# Substitutions in an antibody Fv against a cold-shock protein

Our target was a cold-shock protein from Pseudomonadota: MTGTGTTKWYNMHKGIGFITHDGSKEDVIVRLATLHAAGLAQLAEGQRLEFEARMGSQGLEAIMVRPI

We started from this antibody Fv, numbered sequentially along each chain: VH: EVQLVQSGAEVKKPGSSVKVSCKASGYIFKLEFISWVRQAPGQGLEWMGEILPAIGQTYYAQKFQGRVTITADESTSTAYMELSSLRSEDTAVYYCAREKDFEDLLDYWGQGTLVTVSS VL: NFMLTQPHSVSESPGKTVTISCTRSSGSIGSSYVQWYQQRPGSAPTTVIYRNSERPSGVPDRFSGSIDSSSNSASLTISGLKTEDEADYYCQSLDFSANAYVFGGGTKLTVL

A model of the two together, with the target as the first chain:
Amino acid sequence: MTGTGTTKWYNMHKGIGFITHDGSKEDVIVRLATLHAAGLAQLAEGQRLEFEARMGSQGLEAIMVRPI
Amino acid sequence: EVQLVQSGAEVKKPGSSVKVSCKASGYIFKLEFISWVRQAPGQGLEWMGEILPAIGQTYYAQKFQGRVTITADESTSTAYMELSSLRSEDTAVYYCAREKDFEDLLDYWGQGTLVTVSS
Amino acid sequence: NFMLTQPHSVSESPGKTVTISCTRSSGSIGSSYVQWYQQRPGSAPTTVIYRNSERPSGVPDRFSGSIDSSSNSASLTISGLKTEDEADYYCQSLDFSANAYVFGGGTKLTVL
């Protein structure tokens, strides 16, 4: 899955959060490692992102993000 | 509405284990942390640990590390807390609570489960 | 690791104002949000303040919260005290270095 979405929440101390996909309204897991790969340390609630996600054992997870 | 319904009171002997359940409804269970907090008679609130069910990520208070195990079952929207090697000082009311993601707030609490440890 | 210290008890007359303190032992009080919970006997806690100063829907505006960096503390202030405010009050914050939530020891409020 590729698309745009909005950060639902991100906990910087726990290194995990969720992005809501604009089209499907599905929630996508985002982890610190993926943010670091994009040069980000954290996300604010409401941060707009372009992302690529894949289905994992725990649900959809972002593998790439980019601020927009 | 969000609800957290816990299993009933238990009486246990020292050295045994207890497993308390917390069934959630009214929200997307896997997407929110569930914390466990206990309260000994006449004492304050004590945070034990938490889980994010979507990935099974847990965090435990140092005091309980090695004695507490927190799990979640997405298919039944139920979290569990198991405390082993029970002692009399583990006599308490055990609460589950949902963590509101961005505020570090425990916004909905279960009714509590009394666990009594006596010989 | 830090502790949150509250007075064991406070009391005040109906209609008056009380302030309950919550002092952080190390690191800045401003590093994490402070929540306040009310607990009546035999009941689970309920939120009266979150994010230092925000009130949930249904909590009267006579409940207010603040933080003070100079004393490294948070405060819950209840004005216009009513007998139904008689309860135990707990502050709570995140210790992000330990990935652990910390509760204050609790304060028994008596309304006489």

Every structure and binding outcome here was computed rather than measured.

## Heavy L31K and D101Y

After heavy L31K and D101Y, the binder was predicted to hold the target more loosely than the starting design, our first running best. Heavy Leu31 had rested against target Phe18 and Asp27, and heavy Asp101 against target Trp9. The mutant could not be placed reliably, leaving the cause open.

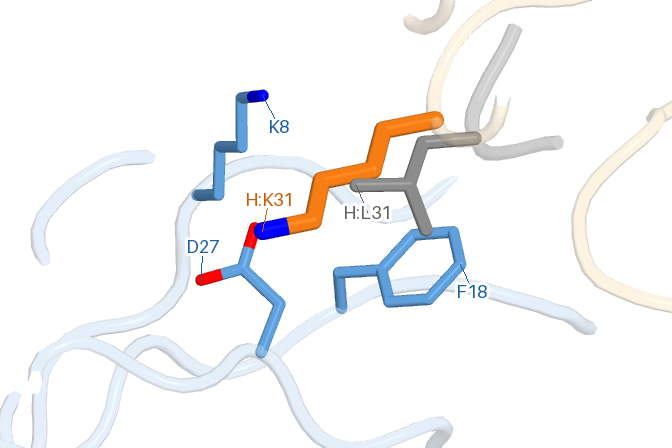
Heavy L31K, with the old side chain gray, the new one orange, and target Lys8, Phe18 and Asp27 blue. Dashes in these pictures mark polar contacts in a single prediction; only those that persist from model to model count as bonds in the text.

## Heavy E32Q

After heavy E32Q, predicted affinity was about level with the running best. The CDR-H1 glutamate had only grazed target Trp9, and glutamine found no lasting partner, so apparently little was at stake. We kept glutamate.

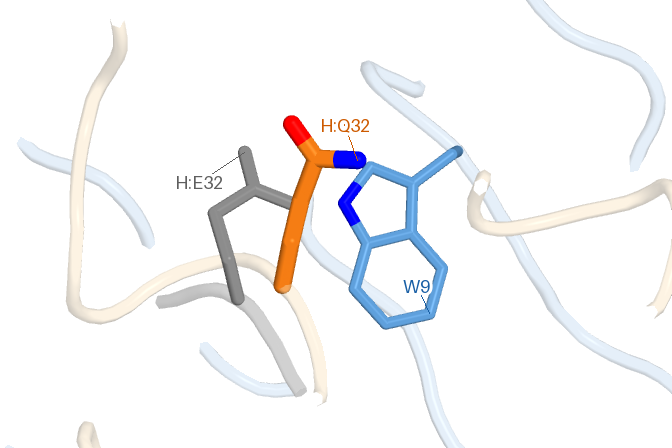
Heavy E32Q beside target Trp9.

## Light L94F and F96T

The light L94F and F96T mutant was predicted to bind better, and became the running best. Both CDR-L3 positions touched target His13 before and after. Moving the aromatic ring may have suited that histidine, but neither substitution was tested alone.

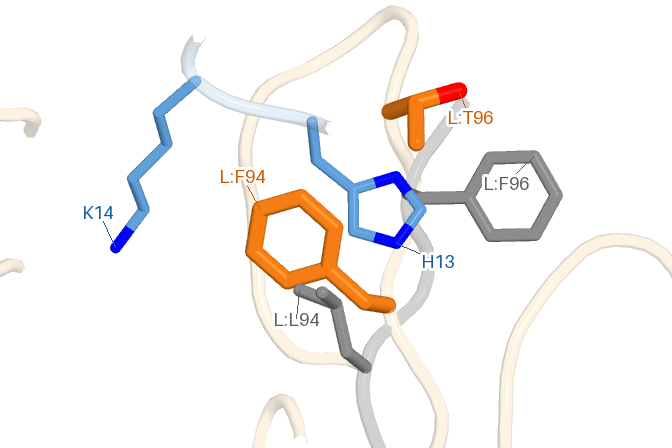
Light L94F and F96T with target His13 and Lys14.

## Heavy L31Y and E99H

With heavy L31Y and E99H, the modelled hold was weaker. Heavy Leu31 had lain against target Lys8, Phe18 and Asp27, while heavy Glu99 formed a salt bridge with target Lys14. Histidine lacks the negative charge for that bridge, a plausible cost, but the mutant gave no trustworthy structure to check.

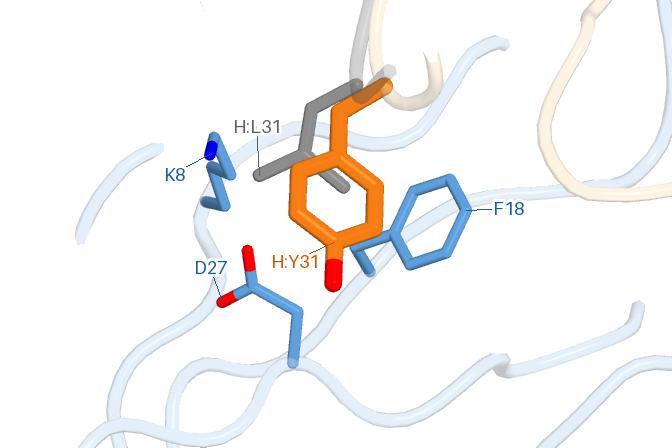
Heavy L31Y with target Lys8, Phe18 and Asp27.

## Heavy D101Q

After heavy D101Q, the binder was predicted to hold on far more tightly, and we carried it forward. Like aspartate, this CDR-H3 glutamine touched target Trp9 and made a backbone hydrogen bond to target Asn11. It added hydrogen bonds to target Asn11 and Lys14, probably because its amide reaches farther and can both donate and accept. Neighbouring heavy Phe102 gained contact with target Trp9 and Ala44.

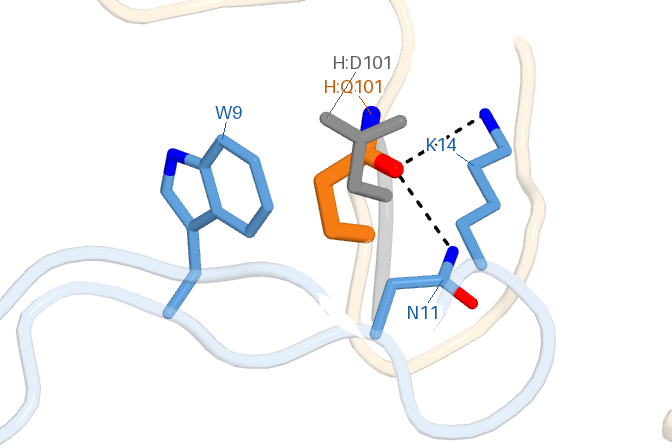
Heavy D101Q with target Trp9, Asn11 and Lys14.

## Heavy L31K and I55T

Heavy L31K and I55T brought a predicted loss in affinity. Heavy Lys31 kept most of leucine's contacts and bonded to the backbone of target Asp27, but left target Lys8, which paired with heavy Glu32. Heavy Thr55 stayed against target Gln58, adding a backbone hydrogen bond. Perhaps the polar gains could not repay the lost hydrophobic surface.

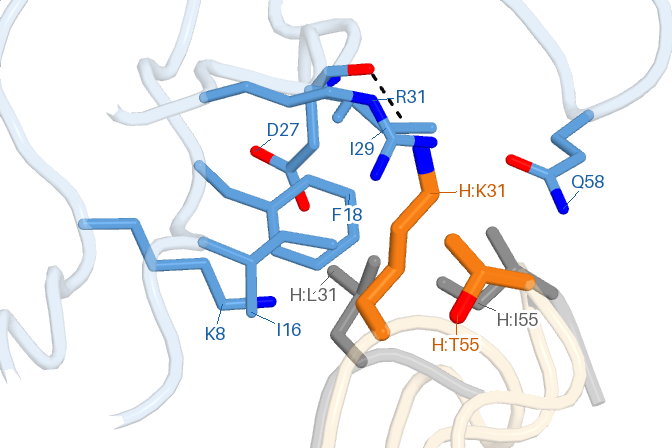
Heavy L31K and I55T with target residues including Lys8, Phe18, Asp27 and Gln58.

## Heavy D104T and light N99W

The heavy D104T and light N99W mutant was judged about equivalent in predicted binding, and was set aside. Heavy position 104 traded hydrogen bonds to target Asn11 and His13 for packing against that histidine. Light Trp99 leaned on target Lys14, which asparagine had only brushed. Elsewhere, hydrogen bonds formed while those from heavy Gln101's side chain disappeared, so the changes may have cancelled.

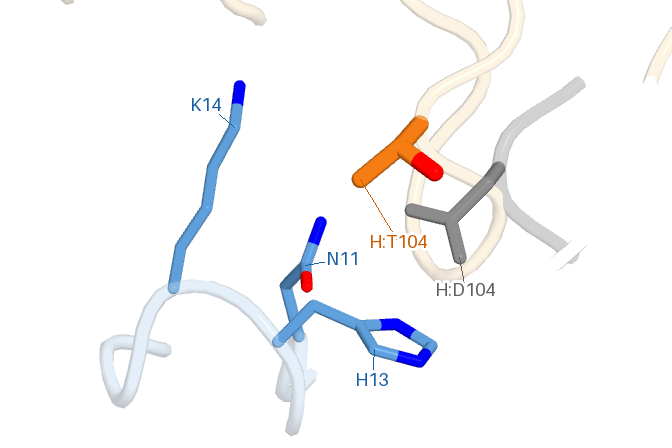
Heavy D104T with target Asn11, His13 and Lys14.

## Light N99D

With light N99D, the modelled hold was essentially unchanged, and asparagine stayed. It had skimmed target His13 and Lys14, and aspartate skimmed only the lysine. The added negative charge made no salt bridge, which may be why it brought no benefit.

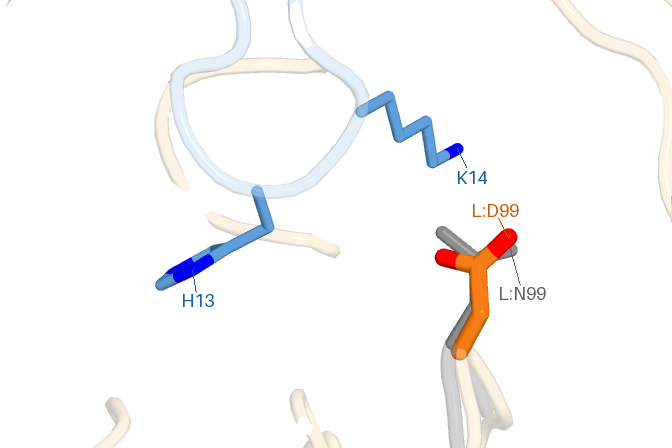
Light N99D near target His13 and Lys14.

## Heavy Q101F

After heavy Q101F, the binder was predicted to hold on far more loosely. The ring lay against target Trp9 and Asn11, but glutamine's hydrogen bonds to target Asn11 and Lys14 vanished, as did heavy Asp104's bond to that asparagine. Packing apparently could not replace this polar network.

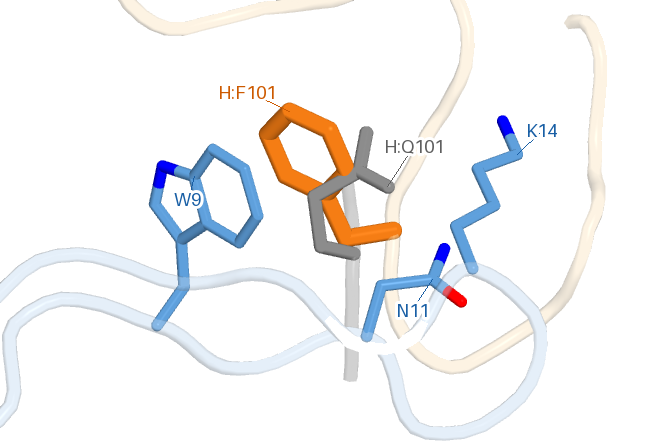
Heavy Q101F with target Trp9, Asn11 and Lys14.

## Heavy I55V

Heavy I55V gave a predicted gain in affinity and joined the running best. Isoleucine had been touching only target Gln58, whereas valine also met target Ile16 and Ile29 and made a backbone hydrogen bond to the glutamine. Heavy Gln57 and Tyr59 gained bonds to the backbone of target Lys14. Being one carbon smaller may have let CDR-H2 settle closer.

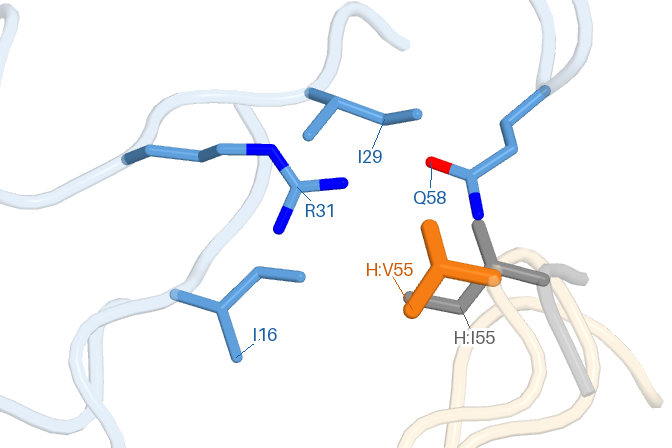
Heavy I55V with target Ile16, Ile29, Arg31 and Gln58.

## Heavy V55S

The heavy V55S mutant was judged far worse in predicted binding. Serine kept the backbone hydrogen bond to target Gln58 but lost the packing against target Ile16, Ile29 and Gln58. So smallness alone seemed insufficient, and this patch probably needed valine's nonpolar branches.

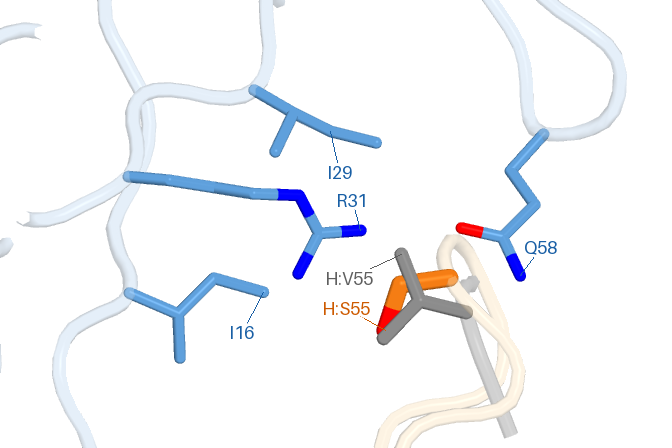
Heavy V55S with target Ile16, Ile29, Arg31 and Gln58.

## Heavy F102K and light N99D

With heavy F102K and light N99D, the modelled hold was weaker. Heavy Phe102 had covered target Trp9, Ala44 and Glu45, while lysine scarcely reached the glutamate despite their opposite charges. Light position 99 stayed against target Lys14. Since light N99D alone had been neutral in an earlier design, the lost ring was the likelier cause.

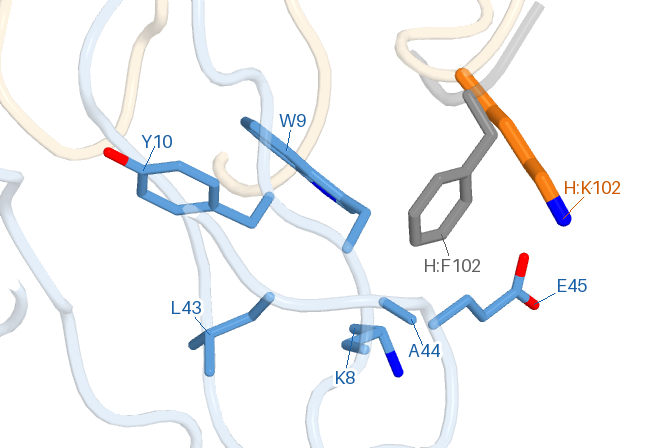
Heavy F102K with target residues including Trp9, Ala44 and Glu45.

## Heavy L105T

After heavy L105T, the binder was predicted to hold on more loosely. Neither side chain consistently met the target, yet heavy Gln101 lost its hydrogen bond to target Lys14. The leucine may have helped indirectly, by supporting the shape of CDR-H3.

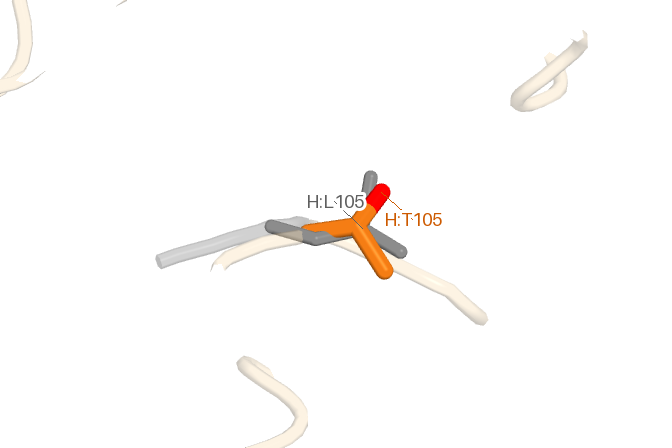
Heavy L105T, with no target residue near enough to draw.

## Heavy L52I and D104N

Heavy L52I and D104N brought a large predicted loss in affinity. Heavy Leu52 had nestled against target Trp9, Ile16 and Phe18, and heavy Asp104 had hydrogen-bonded to target Asn11. Neither replacement kept a stable contact. Both looked conservative, but the altered branching, the lost charge or both may have spoiled the fit.

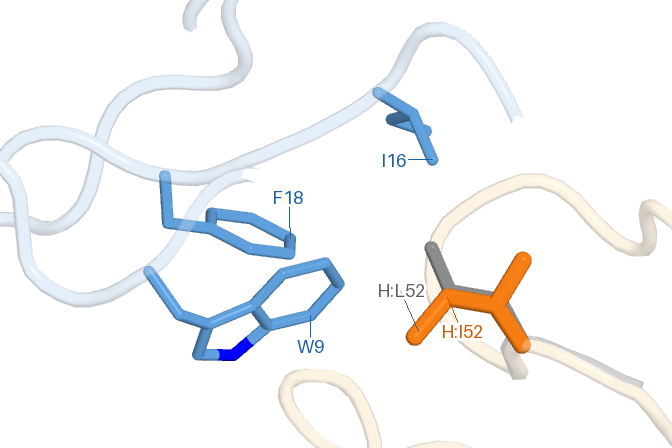
Heavy L52I with target Trp9, Ile16 and Phe18.

## Heavy I28T and L52G

The heavy I28T and L52G mutant was predicted to bind far worse. Heavy position 28 lost only a glancing touch on target Asp27, while glycine gave up all of leucine's packing against target Trp9, Ile16 and Phe18. Uncovering that hydrophobic patch probably mattered more, though the substitutions were not separated.

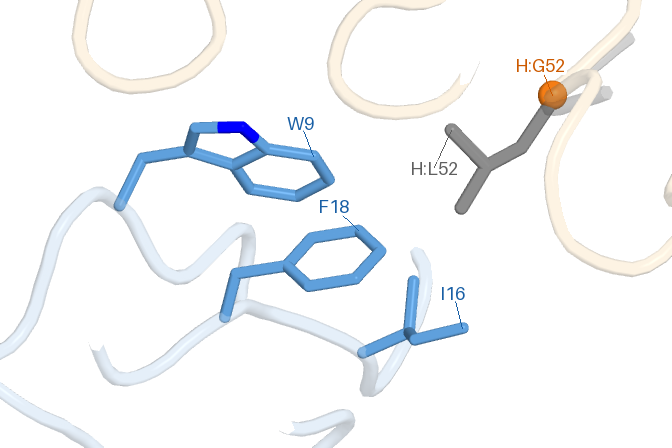
Heavy L52G with target Trp9, Ile16 and Phe18.

## Heavy K30R and G56D

With heavy K30R and G56D, the modelled hold was stronger, and both were carried forward. Heavy Lys30 had lacked a steady partner, but arginine hydrogen-bonded to the backbone of target Gln58. Heavy position 56 made no lasting contact either way. Arginine's longer reach could explain the gain, although only the pair was tested.

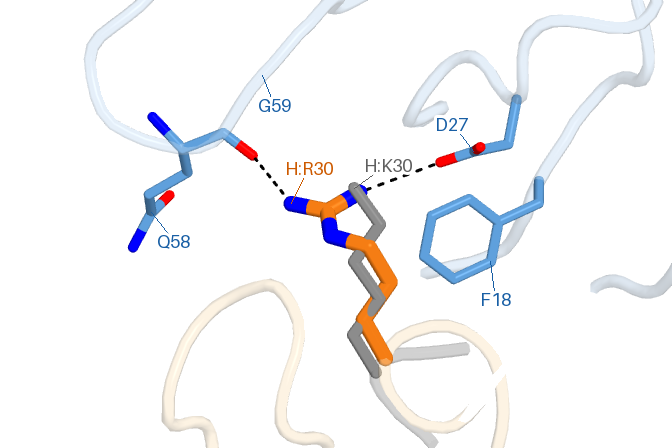
Heavy K30R with target Phe18, Asp27, Gln58 and Gly59.

## Heavy L52F

After heavy L52F, the binder was predicted to hold on far more loosely. Like leucine, phenylalanine met target Trp9, Ile16 and Phe18. Some contacts appeared elsewhere, but heavy Val55 left target Ile16, heavy Gln57 lost its bond to target Lys14, and light Arg51 lost its salt bridge with target Glu45. The bulkier ring may have shifted the whole interface.

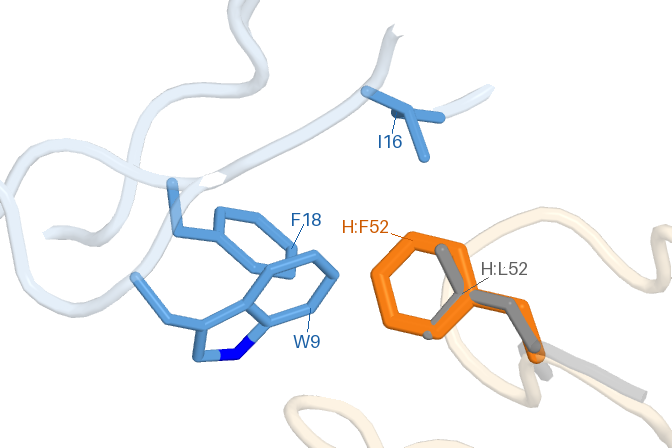
Heavy L52F with target Trp9, Ile16 and Phe18.

## What this target wanted from a binder

The overall best design combined light L94F and F96T with heavy K30R, I55V, G56D and D101Q. It had a confidently modelled interface and was predicted to bind far better than the start.

Its sequence was: VH: EVQLVQSGAEVKKPGSSVKVSCKASGYIFRLEFISWVRQAPGQGLEWMGEILPAVDQTYYAQKFQGRVTITADESTSTAYMELSSLRSEDTAVYYCAREKQFEDLLDYWGQGTLVTVSS VL: NFMLTQPHSVSESPGKTVTISCTRSSGSIGSSYVQWYQQRPGSAPTTVIYRNSERPSGVPDRFSGSIDSSSNSASLTISGLKTEDEADYYCQSFDTSANAYVFGGGTKLTVL

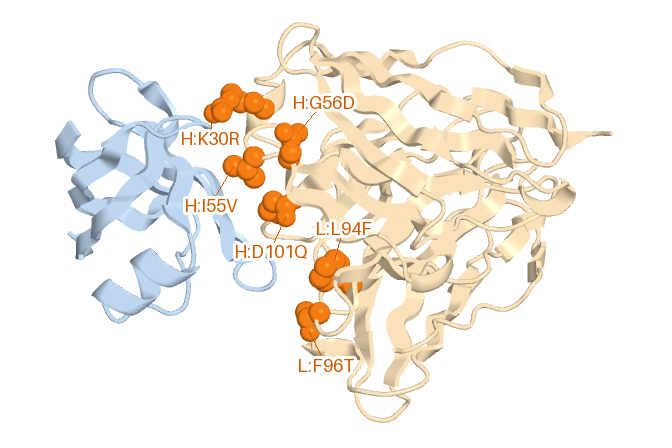
The final complex, with the target pale blue, the binder pale orange, and side chains that differ from the start as orange spheres.

The predictions favored closely fitted hydrophobic side chains over the target's exposed aromatic and aliphatic residues. That meant leucine at heavy 52 against target Trp9, Ile16 and Phe18, and valine at heavy 55 against target Ile16 and Gln58. Paired substitutions also supported keeping heavy Leu31 on target Phe18 and heavy Phe102 on target Trp9.

Beside that packing, they favored polar partners, most clearly glutamine at heavy 101 for target Asn11 and Lys14. Heavy Glu50 and Glu99 supplied salt bridges to that lysine, and light Arg51 supplied one to target Glu45. Heavy Arg30 reached the backbone of target Gln58 and light Thr96 met target His13, each having arrived as half of a favorable pair.

The predictions argued against enlarging heavy Leu52, and probably against removing or rebranching its side chain. They also disfavored serine at heavy 55, an aromatic ring at heavy 101, and threonine in place of heavy Leu105, even though that leucine had no steady contact with the target.